# Replacements in an antibody Fv against the ascorbate-specific PTS system EIIB component

The target was the ascorbate-specific PTS system EIIB component.

Target sequence: MKKVLIVCGNGLGSSFIVEMNVKKILAEMNKEAEVAHTDLTSAKSETADLILSANDIAEHLVGHSAKVVGLSNLLDNNKIKEILAEHI

Starting Fv, with each chain numbered sequentially: VH: EVQLVQSGAEVKKPGASVKVSCKASGYGFTSYLWHWVRQAPGQGLEWIGYILIALDLRTYRRKFQGRVTMTADTSTSTVYMELSSLRSEDTAVYYCARQKLFKSHFQYWGQGTLVTVSS VL: DVQVTQSPSSLSASVGDRVTITCRSSQSLLDSRYRNALSWYLHKPGKAPQLLIYEVSKRASGVPDRFSGSGSGTDFTLTISSLQPEDFATYYCQQEYRDRWTFGQGTKVEIK

All structures and binding outcomes were computational predictions, and none was measured.

## Round 1

Replacing K with E at position 103 of VH gave a predicted gain. In CDR-H3, the lysine had only grazed target N10, L12 and S14, and the glutamate grazed S14 alone. Elsewhere, VL R35 met target N10 and VL D99 met target I17. However, VH Y50 left target I17, VH F102 left target S15, and VL E55 lost its hydrogen bond to target N10. These mixed changes did not clearly explain the gain. The replacement was carried forward.

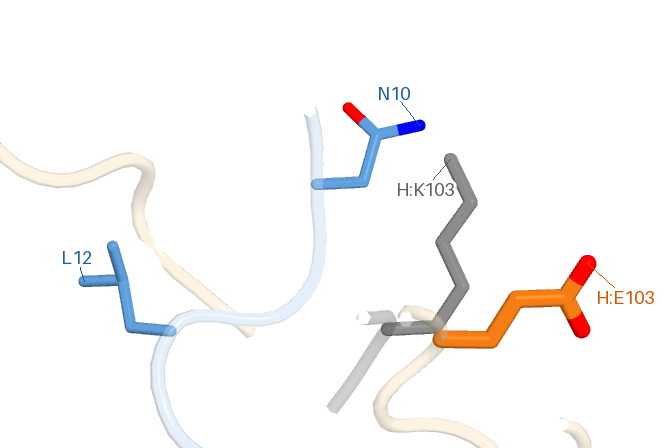
K to E at position 103 of VH near target N10 and L12, with the old side chain gray, the new one orange and target residues blue. In every panel, a dashed line is a polar contact in that particular model; only those that persist from model to model count as bonds in the text.

## Round 2

With R to K at position 98 of VL, predicted affinity was essentially unchanged. Both basic side chains reached from CDR-L3 just far enough to brush target F16, consistent with a conservative exchange at a marginal contact. The arginine stayed.

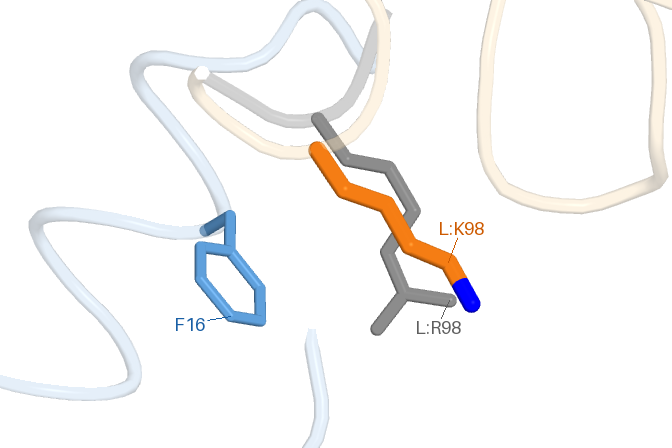
R to K at position 98 of VL, beside target F16.

## Round 3

R to L at position 35 of VL ranked level with the best design so far. The CDR-L1 arginine had rested against target N10, whereas leucine found no stable partner. The contacts that VH Y50, VH F102 and VL E55 had lost in round 1 returned, possibly in compensation. The replacement was not kept.

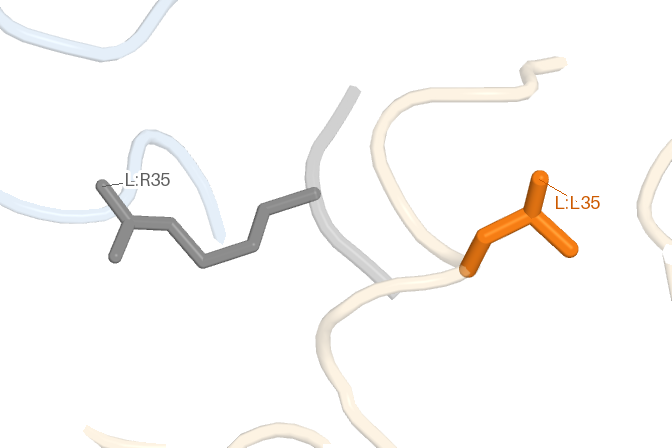
R to L at position 35 of VL, with the old binder overlaid on the new pose and no target residue close enough to draw.

## Round 4

Two VH replacements, K to G at position 100 and L to I at position 101, produced a large predicted loss. VH K100 had made no steady contact, but VH L101 had lain against target S14 and L75. The variant could not be placed reliably on the target. Glycine may have loosened CDR-H3, or the beta-branched isoleucine may have fitted poorly; their effects could not be separated. Both were discarded.

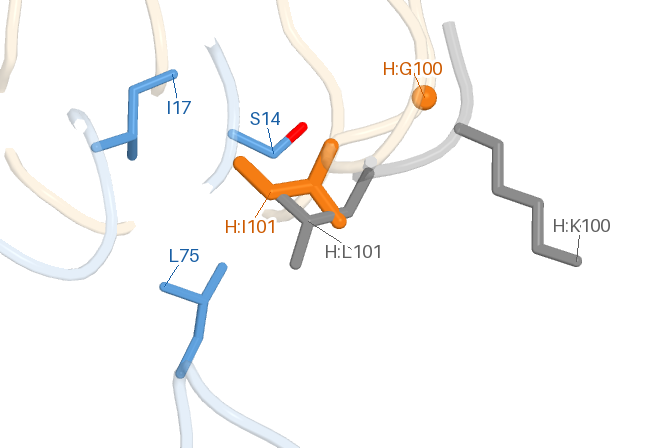
K to G at position 100 and L to I at position 101 of VH, with target S14, I17 and L75.

## Round 5

Predicted affinity decreased with F to I at position 102 of VH. The phenylalanine had nestled against target C8, S14, V18 and L74 and formed a backbone hydrogen bond to S14. Isoleucine kept only the C8 contact. VH L101 took over contacts with target S14 and V18, and VL E55 reached target N10, but this apparently did not replace the broad surface of the ring. Phenylalanine was retained.

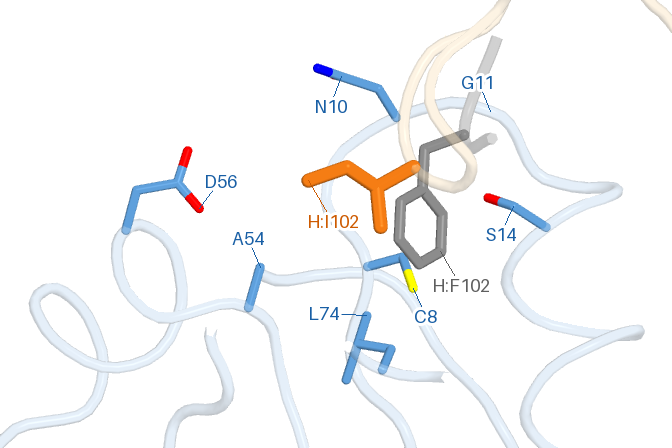
F to I at position 102 of VH, among target residues including C8, S14 and L74.

## Round 6

The design with R to N at position 33 of VL ranked worse. Arginine had only skimmed target H37, T38 and E46, while asparagine packed against H37 and hydrogen-bonded to it. Neighboring VL Y34, however, lost its contacts with target L12 and H37. The shorter side chain may have won its bond at the expense of the wider fit of CDR-L1, and it was dropped.

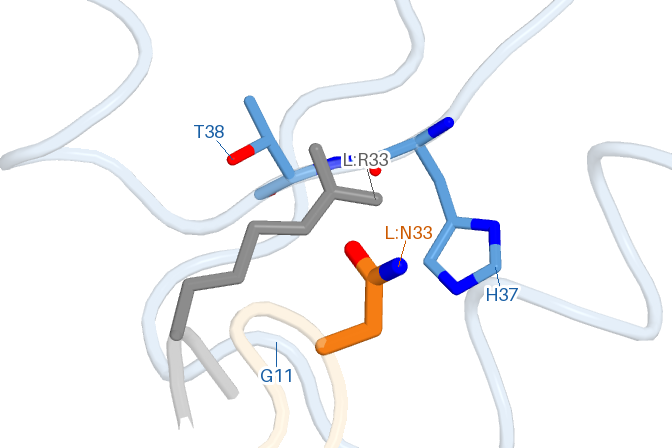
R to N at position 33 of VL near target G11, H37 and T38, with the old binder overlaid on the new pose.

## Round 7

R to K at position 35 of VL increased predicted affinity. Packing at this position moved from target N10 to L12. VL R33 gained a backbone hydrogen bond to target H37, VH L33 reached target I17, and VH F102 regained target S15. Contacts of VH L101 with target S14 and VL Y34 with target L12 disappeared. Lysine's smaller end group may have let the loop settle more favorably. This became the best design so far.

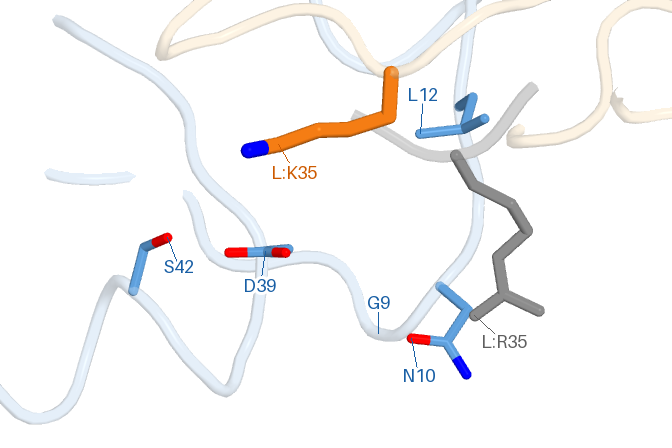
R to K at position 35 of VL, with target residues including N10, L12 and D39.

## Round 8

Together, R to K at position 98 and W to T at position 101 of VL yielded a predicted gain. VL residue 98 lay against target F16 before and after, and neither side chain at VL 101 steadily touched the target. VL K35 gained packing with target N10 and a backbone-to-backbone hydrogen bond with target G11, while VH L33 left target I17.

The first replacement had been neutral in round 2, so removing the bulky tryptophan may have helped indirectly. The background had since changed, however, and neither replacement could be credited alone. Both were carried forward.

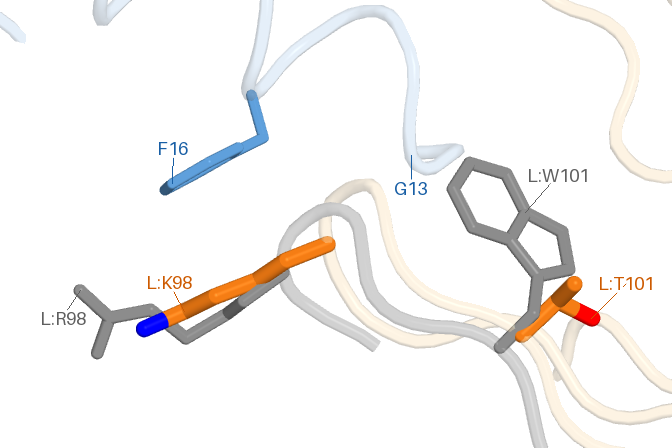
R to K at position 98 and W to T at position 101 of VL, with target G13 and F16.

## Round 9

L to I at position 57 of VH made no appreciable difference to the ranking. The CDR-H2 leucine had packed against target I17, which its isomer scarcely reached. VH L33 came into contact with I17, perhaps covering the same hydrophobic surface, and VL K35 left target N10. The leucine stayed.

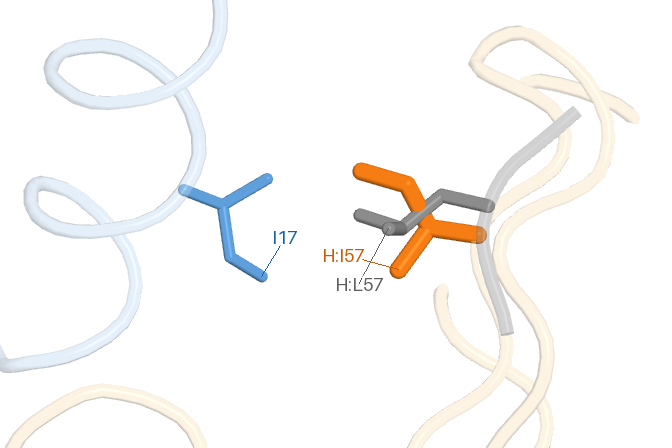
L to I at position 57 of VH, beside target I17.

## Round 10

A predicted loss followed S to W at position 104 of VH. The CDR-H3 serine had sat against target L12; tryptophan met target G13 instead, and VL Y34 picked up L12. VL R33 lost its backbone hydrogen bond to target H37 and its salt bridge with target E46, although it also escaped the like charge of target K3. The large indole may have shifted the seating of the Fv. Serine was retained.

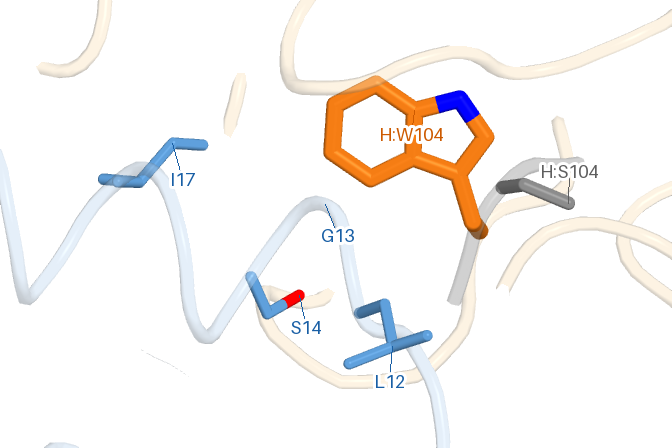
S to W at position 104 of VH, with target L12, G13, S14 and I17.

## Round 11

The combination of Y to V at position 50 and L to D at position 55 of VH ranked far worse. In CDR-H2, Y50 had covered target I17, and L55 had covered target N21 and L75. No trustworthy binding geometry emerged for the variant. Removing an aromatic ring and placing a carboxylate beside a hydrophobic residue were both plausible causes, but neither was tested alone. The pair was rejected.

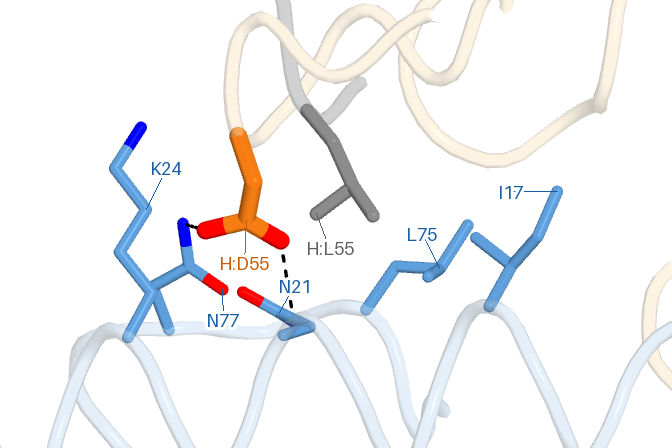
L to D at position 55 of VH, with target residues including I17, N21 and L75.

## Round 12

F to H at position 102 of VH, paired with K to W at position 98 of VL, sharply decreased predicted affinity. Histidine kept target C8 and the backbone hydrogen bond to target S14, adding a backbone bond with G11, but lost S15, V18 and L74. Tryptophan kept target F16 and also reached H37, while VL R33 lost the same interactions as in round 10. Poorer hydrophobic packing by the polar imidazole would agree with round 5, though tryptophan might also have displaced VL R33. Neither was kept.

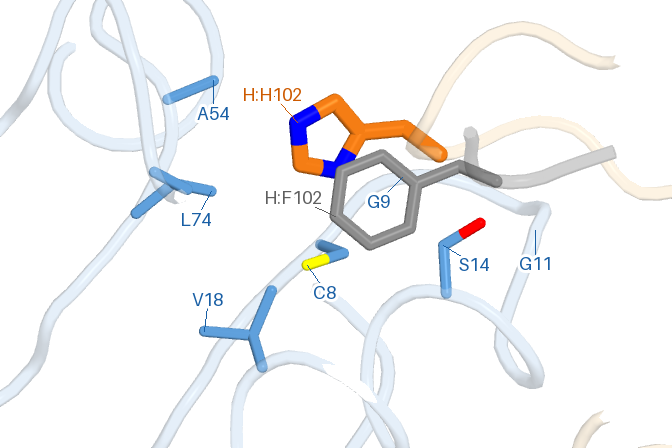
F to H at position 102 of VH, with target residues including C8, G11, S14, V18 and L74.

## Round 13

S to Y at position 104 of VH ranked worse than the best design so far. Tyrosine preserved the contact with target L12, and VH L33 gained target I17, but VL R33 again withdrew from target K3 and lost its bonds to H37 and E46. The parallel with tryptophan suggested that bulk here disturbed CDR-L1 binding. Serine remained.

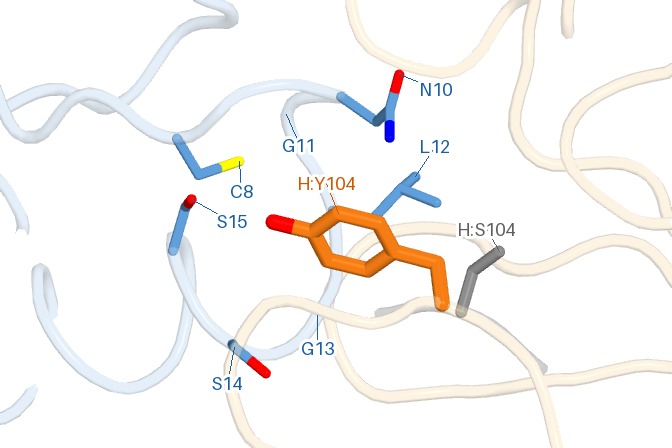
S to Y at position 104 of VH near target residues including L12, G13 and S14, with the old binder overlaid on the new pose.

## Round 14

Predicted affinity held roughly steady after K to E at position 35 of VL. Glutamate gave up the contacts with target N10 and G11, while VH Y50 left target I17 and VH F102 left target V18. In possible compensation, VH L33 reached target I17, and VL R33 moved away from target K3, packed against L12 and hydrogen-bonded to T38. A positive charge at VL 35 thus appeared dispensable, but the replacement was not adopted.

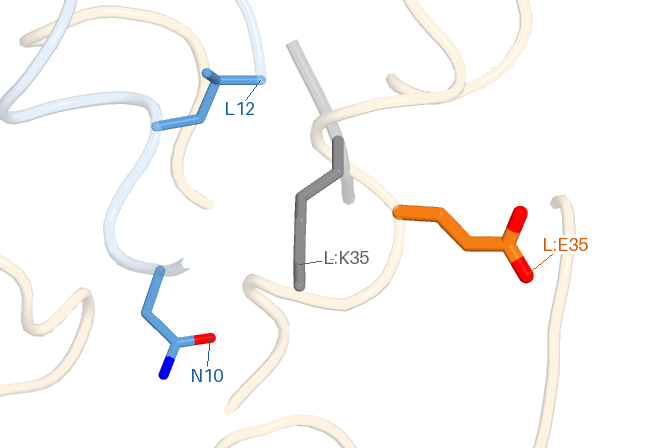
K to E at position 35 of VL, with target N10 and L12.

## Round 15

L to I at position 101 of VH and E to D at position 96 of VL together brought a predicted loss. Isoleucine maintained the contacts with target S14 and L75, and VH L33 gained target I17. The CDR-L3 glutamate had hydrogen-bonded to the backbone of target G13, which aspartate, one methylene shorter, only brushed. That missing bond was a plausible cause, although the replacements were not separated. Both were discarded.

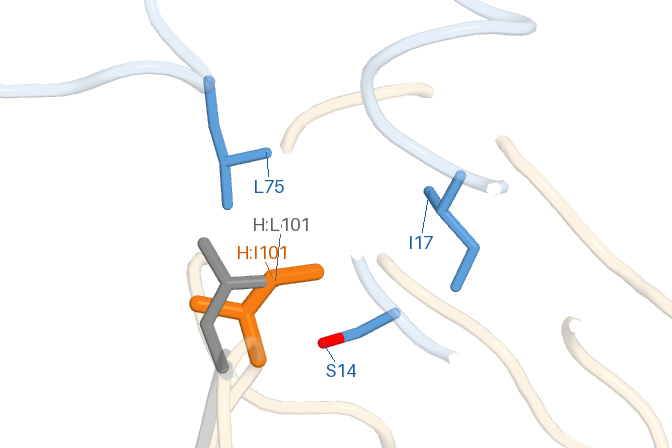
L to I at position 101 of VH, with target S14, I17 and L75.

## Final design and predicted preferences

The best design overall came from round 8. It carried K to E at position 103 of VH and, in VL, R to K at positions 35 and 98 and W to T at position 101. It ranked far better than the start, with moderate confidence in its predicted interface.

Final Fv: VH: EVQLVQSGAEVKKPGASVKVSCKASGYGFTSYLWHWVRQAPGQGLEWIGYILIALDLRTYRRKFQGRVTMTADTSTSTVYMELSSLRSEDTAVYYCARQKLFESHFQYWGQGTLVTVSS VL: DVQVTQSPSSLSASVGDRVTITCRSSQSLLDSRYKNALSWYLHKPGKAPQLLIYEVSKRASGVPDRFSGSGSGTDFTLTISSLQPEDFATYYCQQEYKDRTTFGQGTKVEIK

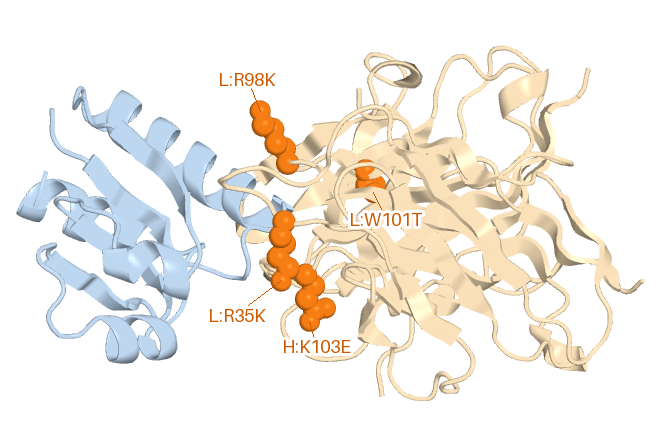
The final complex, with the target pale blue, the binder pale orange and side chains differing from the start as orange spheres.

The predictions favored a large, nonpolar ring at VH 102, against target C8, S14, S15, V18 and L74. Around it, VH Y50 and the leucines at VH 52, 55, 57 and 101 provided hydrophobic cover for target I17 and L75. Polar contacts appeared to need reach, with VL E96 bonding to the backbone of target G13 and VL R33 engaging target H37 and E46. VL Y34, K98 and D99 lay against target F16.

Predicted gains came from replacements outside the hydrophobic center. Glutamate was preferred to lysine at VH 103, and lysine to arginine at VL 35, where charge itself seemed unimportant; VL K98 and T101 were favored as a pair. The predictions argued against bulky aromatics in place of VH S104, isoleucine at VH 102 and asparagine at VL 33. On the weaker evidence of paired replacements, they also discouraged altering VH K100 and L101, making CDR-H2 smaller and more charged, combining VH H102 with VL W98, and shortening VL E96.